# Fitting a nanobody to a greasy patch with charged edges

A protein surface that mixes oily and charged groups poses a chemical problem. A binder gains by covering leucines and phenylalanines, but it pays for stripping water from nearby arginines and aspartates unless it offers them new partners. This mostly helical site is such a surface. It belongs to a protein from Selaginella moellendorffii annotated as "Pentacotripeptide-repeat region of PRORP domain-containing protein".

Target sequence: MPVPSLISWTTMLSAYATGGRAREALQLFSSMILHGLECKEVSFVTVLNACSHMGWVETGREYFLSMVSDHGIHPVPDHYTCLVDAFGRAGQLNRARDLLLSVPFMPDCAAWGALLGASIVYDDVQVGELAAEQLVELEPDQATTYVKLANVYAAGARLT

The binder is a 124-residue nanobody with three variable loops, CDR1, CDR2 and CDR3.

Starting sequence: QVQLVESGGGLVQAGGSLRLSCAASRRIGQFYNMAWFRQAPGKEREFVAKIITALEIPTYGDSVKGRFTISRDNAEYLVYLQMDSLKPEDTAVYYCAASTEQSFGISESDFQYWGQGTQVTVSS

This is the structural model for those sequences.
């Protein structure tokens, strides 16, 4: 029987992560490291995405640190977007905002959209306004952004 | 305009502790990195510690690992350097620095904004 390749491990990792089996994805990733497989940028996107679906903020931070410090992999926009989503799902909207404001590249619609979605869930008008303003600047003709902004204001009004 | 102001320096006995503060004129989360450097008399400026601000991920110079801790304040405008087990060799002017660029380097050139410095003196 041939020894499983990096491609085989990466394919299985992606399948677990996208199939909603985040814990199994993390267990498989740990096995890849134990077998001495070289982890790549994409493997960390997959792991961080699994953390983001579960709102596992601290676990996600630990993998991000390991990616840089232990594997020498420089973060790319997708790594940051996964952490923004994790912060948002965990209700840590100020941390998500700070991360997006500190990155040295232009966050895309996926990143701001994750923050806006979280702000609606957690009724955070100030963070929601920021995210929606950025989305309008990036995609001014997208009607869904204006609907989401209205939902932010409606949620804020309910808190009074 | 970005301004960084250090405080908390002073005279301390060897083995003692100090905490330095760096107050930024903007939310520290708007910087990717904040850092501490130090310069002893007659020496070049030396990296001490840095933090990726939003993620709170620290990096330390070898000479201070295990003794110094960099952190950020929940008030969003302060970065701290907790210095424990101080030695006479830690005597220096300590500078706060900040960068808006994604950098994992520890050189002076990786940082665009600098404070005026605060003196730390460790007596034997």
């Amino acid at each position: 029987m041939p020894v499983p390749s990096l491609i085989s491990w990466t394919t299985m990792l992606s399948a677990y992560a996208t199939g909603g089996r985040a814990r199994e994805a993390l267990q498989l990733f740990s096995s890849m490291i134990l077998h001495g497989l070289e982890c790549k940028e994409v493997s960390f996107v997959t792991v961080l995405n699994a953390c983001s679906h579960m709102g596992w903020v601290e676990t996600g931070r630990e993998y991000f640190l390991s990616m840089v410090s232990d594997h020498g992999i420089h973060p790319v926009p997708d790594h940051y977007t996964c952490l923004v989503d994790a912060f948002g799902r965990a209700g840590q909207l100020n941390r998500a905002r700070d991360l997006l404001l500190s990155v040295p590249f232009m966050p895309d619609c996926a990143a701001w959209g994750a923050l806006l979605g979280a702000s609606i869930v957690y009724d955070d008008v100030q963070v929601g306004e920021l995210a929606a303003e950025q989305l309008v600047e990036l995609e001014p003709d997208q009607a869904t952004t204006y609907v989401k902004l209205a939902n932010v204001y409606a949620a804020g009004a309910r808190l009074t | 305009q970005v301004q960084l102001v250090e405080s908390g320096g002073g005279l301390v006995q060897a083995g003692g502790s100090l905490r330095l503060s760096c107050a930024a004129s903007r939310r520290i989360g708007q910087f990717y990195n904040m850092a501490w450097f130090r310069q002893a008399p007659g020496k070049e400026r030396e990296f001490v510690a840095k933090i990726i601000t939003a993620l709170e991920i620290p990096t330390y110079g070898d000479s201070v690992k295990g003794r110094f801790t960099i952190s950020r304040d929940n008030a969003e405008y302060l970065v701290y350097l907790q210095m424990d087990s101080l030695k006479p060799e830690d005597t220096a002017v300590y500078y706060c620095a900040a960068s808006t660029e994604q950098s994992f380097g520890i050189s002076e050139s990786d940082f665009q904004y600098w404070g005026q410095g605060t003196q730390v003196t460790v007596s034997s």

All structures and binding outcomes here are computed predictions, with nothing measured in an assay. Residues are numbered sequentially along each chain, without an antibody numbering scheme.

## 1. Glu56 to Tyr

The predicted outcome for Glu56 to Tyr, compared with the starting design, is a large loss. Glu56, in CDR2, makes a backbone hydrogen bond to the target's Arg61, whereas the tyrosine variant cannot be placed reliably on the target. Tyrosine has the same backbone, so the trouble may be its bulk or the loss of negative charge near an arginine.

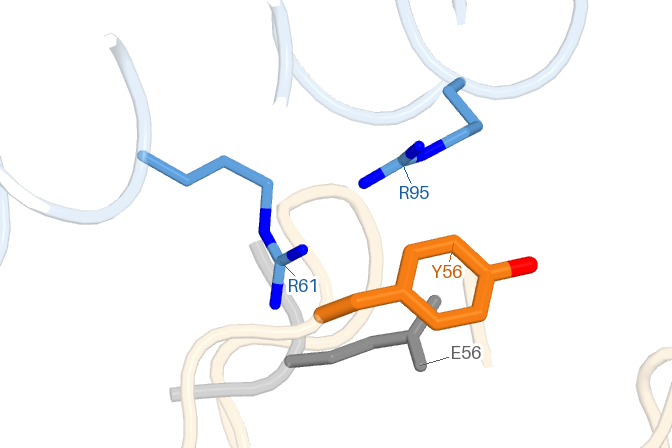
Glu56 to Tyr, with the old side chain in gray, the new one in orange and the target's Arg61 and Arg95 in blue. Each close-up shows one of several predicted models, with close polar atoms joined by dashes; only those that persist from model to model count as bonds in the text.

## 2. Positions 54 and 100

With Ala54 to Trp and Thr100 to Ser introduced, predicted affinity falls. Ala54 in CDR2 rests against the target's Asp98 and Leu99, while Thr100 in CDR3 grazes its Ser102. The variant's placement is uncertain. Tryptophan may be too big for a space that suits a methyl group, though the two mutations cannot be separated.

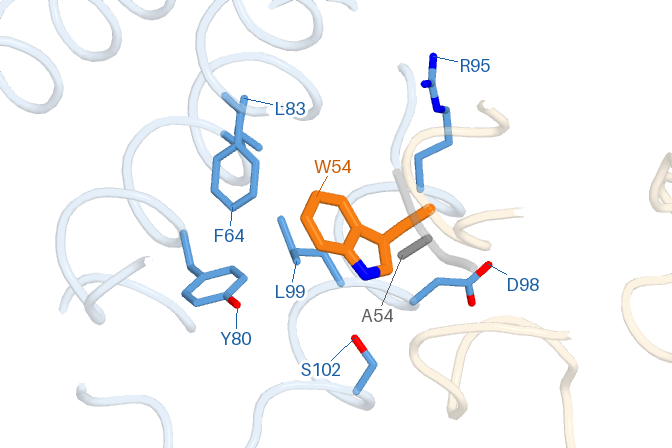
Ala54 to Trp among target residues including Arg95, Asp98 and Leu99.

## 3. Ile57 to Trp

The binder with Ile57 to Trp is predicted to outbind the starting design. In CDR2, Ile57 lies against the target's Phe64 and Leu65, and tryptophan keeps only Leu65. The binder's Leu55 also loses the target's Leu83 and Leu99, and its Glu56 loses the backbone bond to Arg61.

These contacts do not explain the gain, although a broad indole ring may cover this helix better. Trp57 is carried forward.

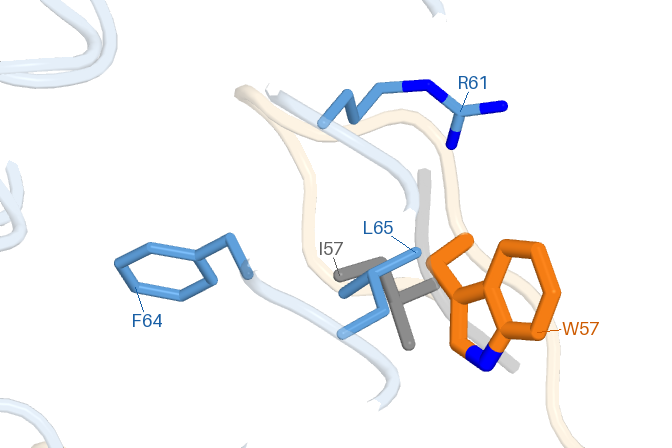
Ile57 to Trp beside the target's Arg61, Phe64 and Leu65.

## 4. Positions 27, 29, 55 and 100

For the variant combining Arg27 to Tyr, Gly29 to Ala, Leu55 to Ile and Thr100 to Val, the modelled interface binds far worse than that of the best design so far. Of the original residues, Leu55 is the most engaged, touching the target's Phe64 and making a backbone hydrogen bond to its Arg61. Arg27 sits near the target's like-charged Arg97, and Gly29 and Thr100 only brush the surface.

No dependable complex emerges. Isoleucine branches next to the backbone and might distort CDR2, but any of the four could be responsible.

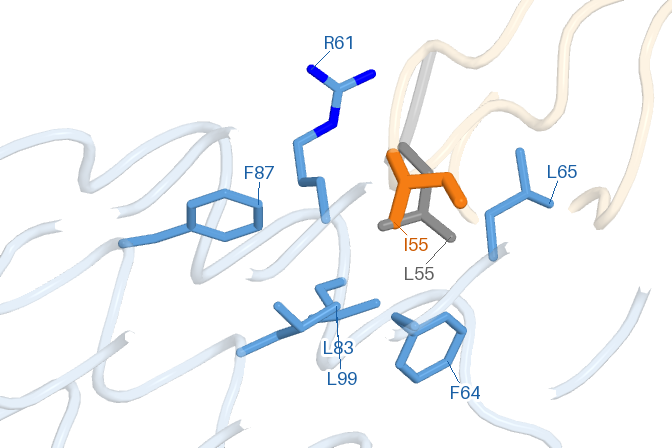
Leu55 to Ile among target residues including Arg61, Phe64 and Phe87.

## 5. Leu55 to Tyr

In silico, the Leu55 to Tyr variant's affinity declines sharply relative to the best design so far. Leucine lies against the target's Phe64, and with tyrosine there the binder has no clear position. This time the mutation stands alone, which suggests that a longer ring with a polar tip fits this oily spot poorly.

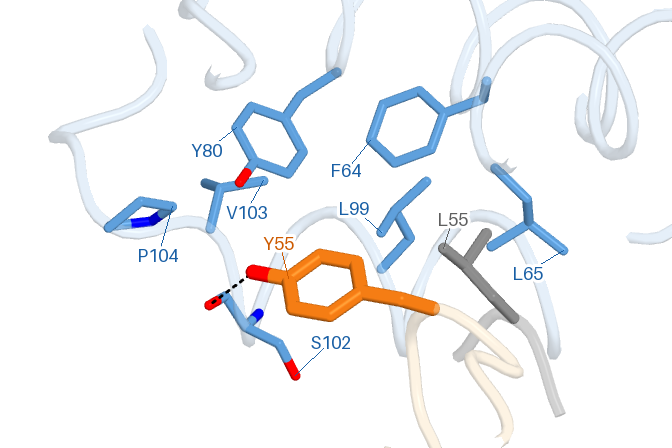
Leu55 to Tyr with target residues including Phe64, Tyr80 and Leu99.

## 6. Positions 31 and 104

The computed outcome for Phe31 to Glu with Phe104 to Leu is a large loss against the best design so far. Phe31 in CDR1 skims the target's Ser102, and Phe104 in CDR3 covers its Val68 and Pro75. The new contacts cannot be assigned with confidence. Losing the flat ring at 104 could cost packing, and a charge at 31 could be costly to bury.

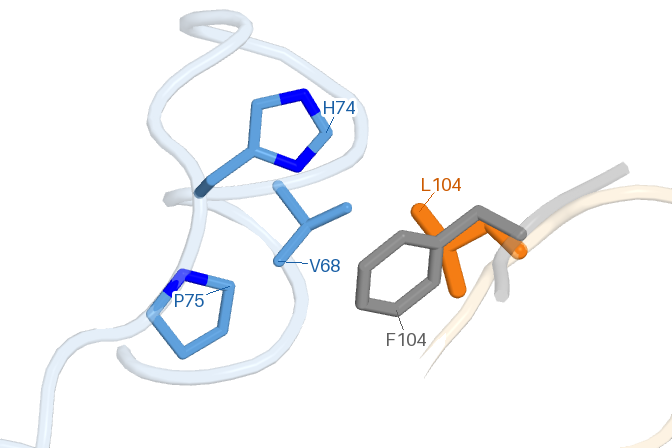
Phe104 to Leu, laid onto the earlier design's pose, by the target's Val68, His74 and Pro75.

## 7. Positions 27, 55, 100 and 104

With Arg27 to His, Leu55 to Ile, Thr100 to Asp and Phe104 to Tyr introduced, predicted affinity falls steeply. Both Leu55, on the target's Phe64, and Phe104, on its Val68 and Pro75, change at once, and no convincing arrangement remains. Ile55 recurs from variant 4, which makes it a suspect without isolating it.

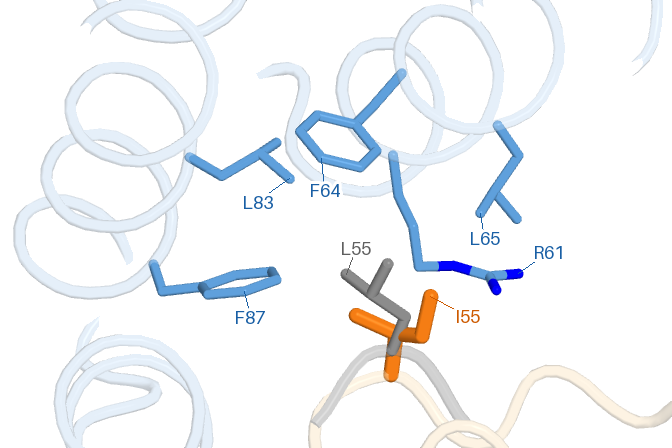
Leu55 to Ile, laid onto the earlier design's pose, near the target's Arg61, Phe64 and Phe87.

## 8. Positions 27, 29, 54 and 104

The binder with Arg27 to Tyr, Gly29 to Asp, Ala54 to His and Phe104 to Tyr is predicted to underperform the best design so far by a wide margin. Its placement is unresolved, so only the old contacts offer clues. Gly29 lies near the target's Asp98, which could repel another aspartate. His54 might crowd the target's Leu99, and Tyr104 adds a hydroxyl to a nonpolar contact.

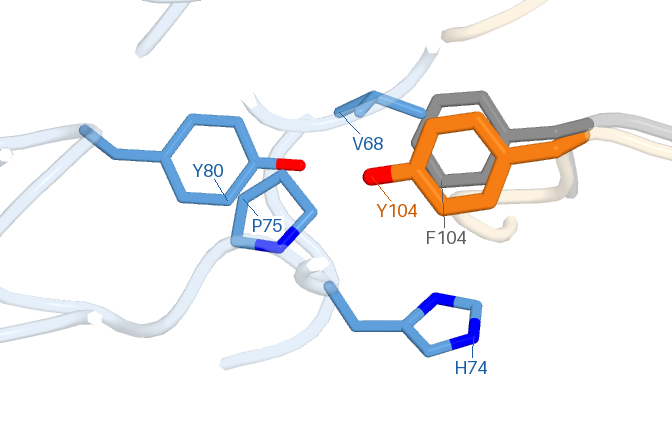
Phe104 to Tyr, laid onto the earlier design's pose, with the target's Val68, His74, Pro75 and Tyr80.

## 9. Glu56 to Ser

For the Glu56 to Ser variant, the modelled interface binds far worse. Glu56 now only grazes the target's Arg61 and Arg95, yet serine leaves the binder without a well-defined position. Such light contact hardly explains the loss, but attraction between opposite charges can act without close packing.

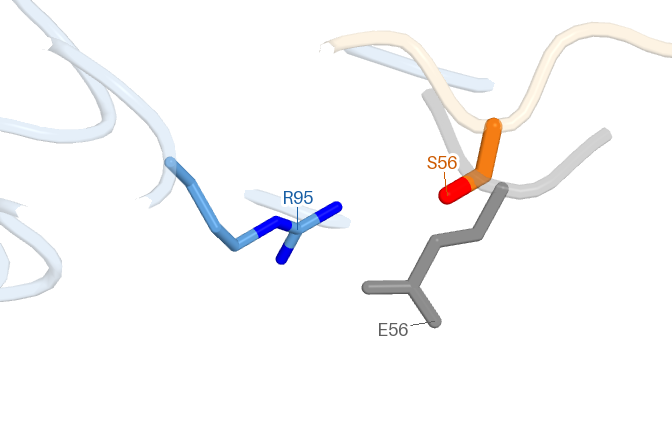
Glu56 to Ser near the target's Arg95.

## 10. Glu56 to Tyr, alongside Trp57

In silico, Glu56 to Tyr lowers affinity sharply relative to the best design so far. Glutamate's light touch on the two target arginines gives way to an uncertain complex. Since both a small and a large neutral residue do badly here, lost charge is a likelier explanation than size.

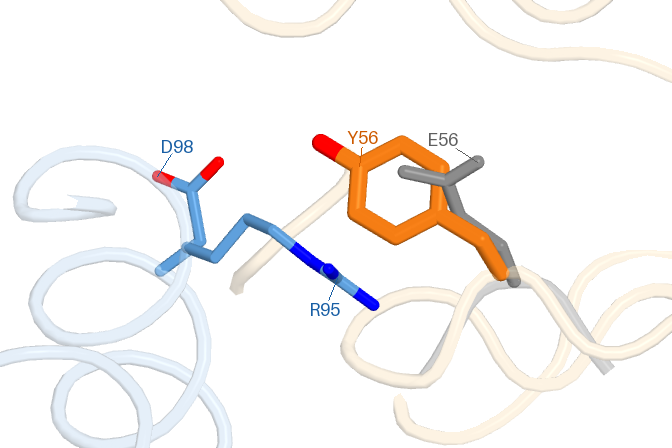
Glu56 to Tyr near the target's Arg95 and Asp98.

## 11. Gln102 to Glu

The predicted outcome for Gln102 to Glu is a gain over the best design so far. Gln102 in CDR3 hydrogen-bonds to the target's Tyr80 and rests against that ring and Pro104. Glutamate keeps all of this and adds a hydrogen bond to the target's His74, while the binder's Leu55 regains contact with Leu99.

A carboxylate has nearly the shape of the amide but accepts hydrogen bonds at both oxygens, which plausibly suits a histidine and a tyrosine together. Glu102 is kept.

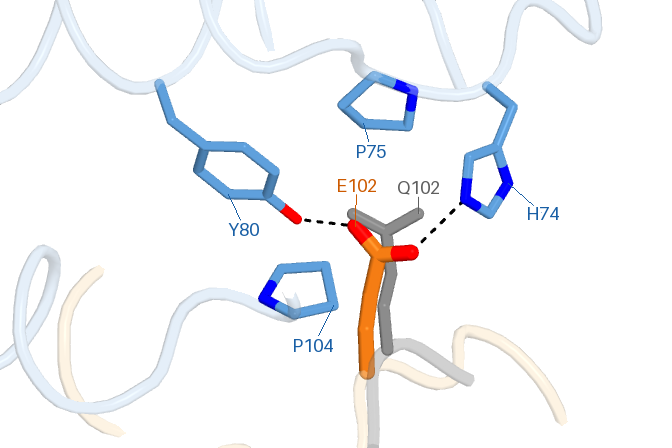
Gln102 to Glu with the target's His74, Pro75, Tyr80 and Pro104.

## 12. Positions 27 and 101

With Arg27 to Met and Glu101 to Arg introduced, predicted affinity rises. In CDR1, Arg27 holds a positive charge near the target's Arg97, whereas neutral methionine just brushes that residue and the target's Leu101. The binder's position 101 makes no lasting contact before or after, and its Leu55 slips off the target's Phe87.

Relief of repulsion is one possible cause, and an indirect effect of Arg101 on CDR3 is another. Both mutations go forward.

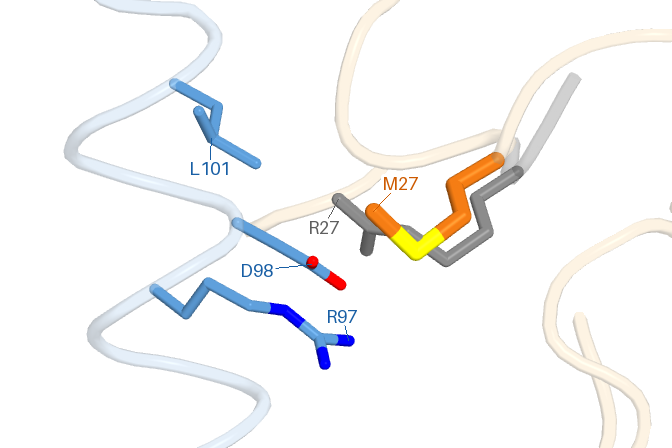
Arg27 to Met beside the target's Arg97, Asp98 and Leu101.

## 13. Positions 27 and 33

The binder with Met27 to Arg and Asn33 to Ser is expected to underperform the best design so far. The restored arginine again approaches the target's Arg97, but now also forms a salt bridge with its Asp98. Neither residue at binder position 33 holds a steady contact. With attraction and repulsion both in play, the contacts do not settle the cause, and the pair is dropped.

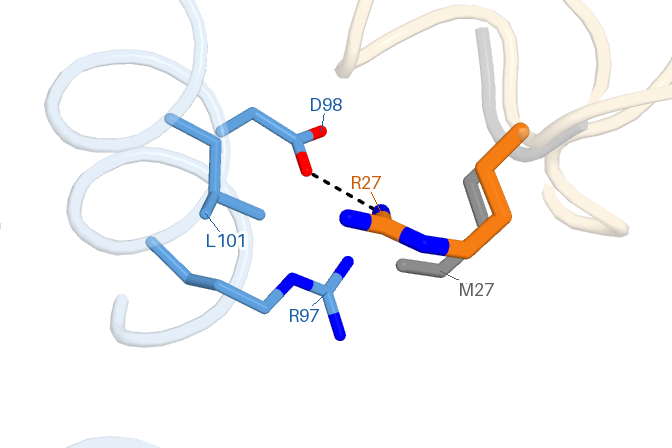
Met27 to Arg beside the target's Arg97, Asp98 and Leu101.

## 14. Positions 27, 32, 33 and 58

For the variant with Met27 to Arg, Tyr32 to Trp, Asn33 to Ser and Pro58 to Thr, the modelled interface binds better. Tyr32 in CDR1 hydrogen-bonds to the target's Tyr80 and leans on both Tyr80 and Ser102. Tryptophan keeps only the packing against Tyr80. Arg27 again bridges to the target's Asp98 near Arg97, and positions 33 and 58 make no steady contact. Elsewhere, the binder's Ala54 gains a backbone hydrogen bond to the target's Arg95, and its framework Glu76 loses a salt bridge with Arg97.

Comparison with variant 13 points to Trp32, Thr58 or both. A larger ring may cover Tyr80 better, or removing proline may let CDR2 relax. All four mutations are kept.

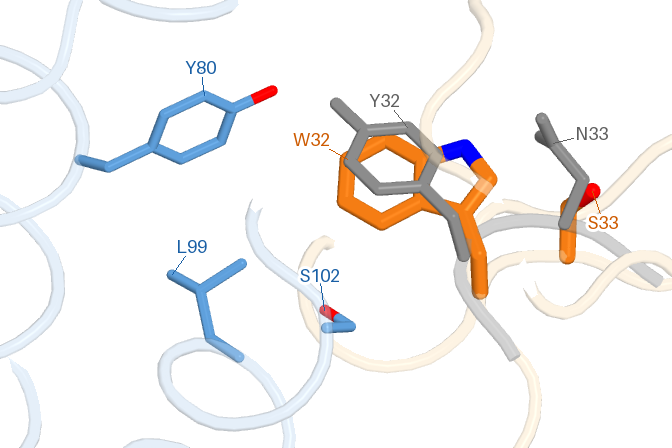
Tyr32 to Trp and Asn33 to Ser with the target's Tyr80, Leu99 and Ser102.

## 15. Glu102 to Asp

In silico, the Glu102 to Asp variant's affinity drops far below that of the best design so far. Aspartate keeps the hydrogen bonds to the target's His74 and Tyr80 and the contact with Pro104, but no longer packs against Tyr80. The binder's Leu55, Trp57 and Phe104 also lose the target's Leu99, Val68 and His74, respectively. Holding the same bonds with a side chain one carbon shorter may pull the rest of the interface out of register.

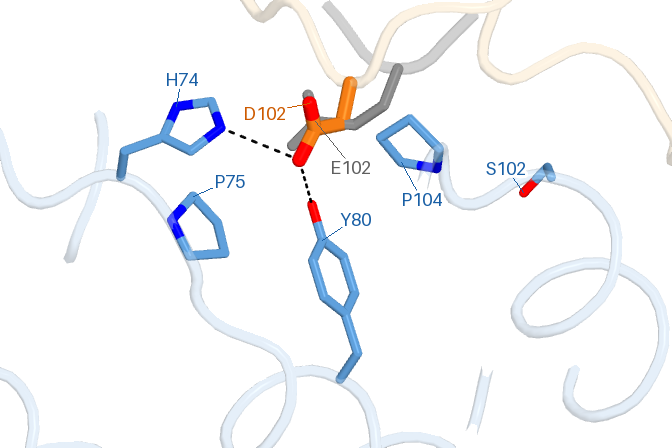
Glu102 to Asp with target residues including His74, Tyr80 and Pro104.

## 16. Ala54 to Arg

The computed outcome for Ala54 to Arg is a large loss against the best design so far. Alanine touches the target's Leu99 and makes a backbone bond to its Arg95. With arginine the binder docks differently, and the new side chain lies on the target's Leu65 and hydrogen-bonds to its Ser69. A long, positive residue probably cannot fit the original niche beside Arg95.

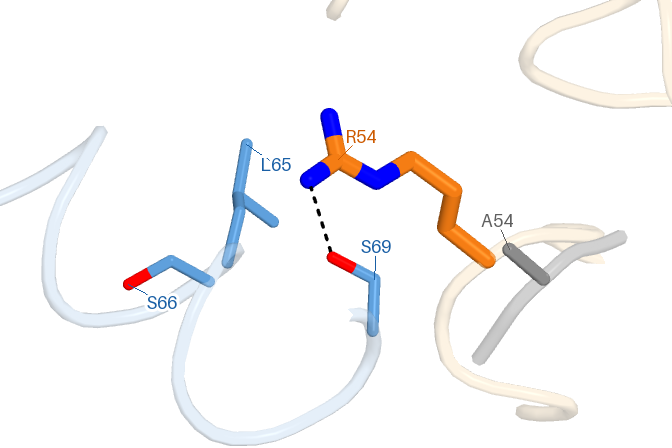
Ala54 to Arg, with the old binder laid onto the new pose, by the target's Leu65, Ser66 and Ser69.

## What this target wants from a binder

The best design overall is variant 14, which has a confidently modelled interface and is predicted to bind far better than the start. It carries Tyr32 to Trp, Asn33 to Ser, Ile57 to Trp, Pro58 to Thr, Glu101 to Arg and Gln102 to Glu, with position 27 back at arginine.

Final sequence: QVQLVESGGGLVQAGGSLRLSCAASRRIGQFWSMAWFRQAPGKEREFVAKIITALEWTTYGDSVKGRFTISRDNAEYLVYLQMDSLKPEDTAVYYCAASTRESFGISESDFQYWGQGTQVTVSS

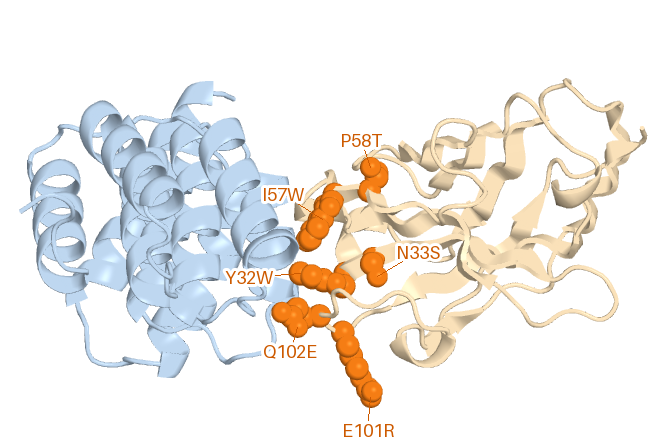
The final complex, with the target in pale blue, the binder in pale orange and side chains that differ from the start as orange spheres.

The predictions favor closely fitted nonpolar side chains in CDR2: a small Ala54 on the target's Leu99, Leu55 on its Phe64 and Leu99, and a broad Trp57 across its Leu65, Val68 and Ser69. Backbone hydrogen bonds at 54 and 55 partner the target's Arg95 and Arg61. Aromatic rings extend the cover, with Trp32 on the target's Tyr80 and Phe104 on its Val68, His74 and Pro75, though neither is tested alone.

They also favor two glutamates, Glu56 near the target's arginines and Glu102 reaching its His74 and Tyr80. Position 27 is less clear-cut, since arginine there meets both attraction and repulsion. The changes to avoid, on these predictions, are bulk at 54, tyrosine and possibly isoleucine at 55, loss of the negative charge at 56, and a shorter acid at 102.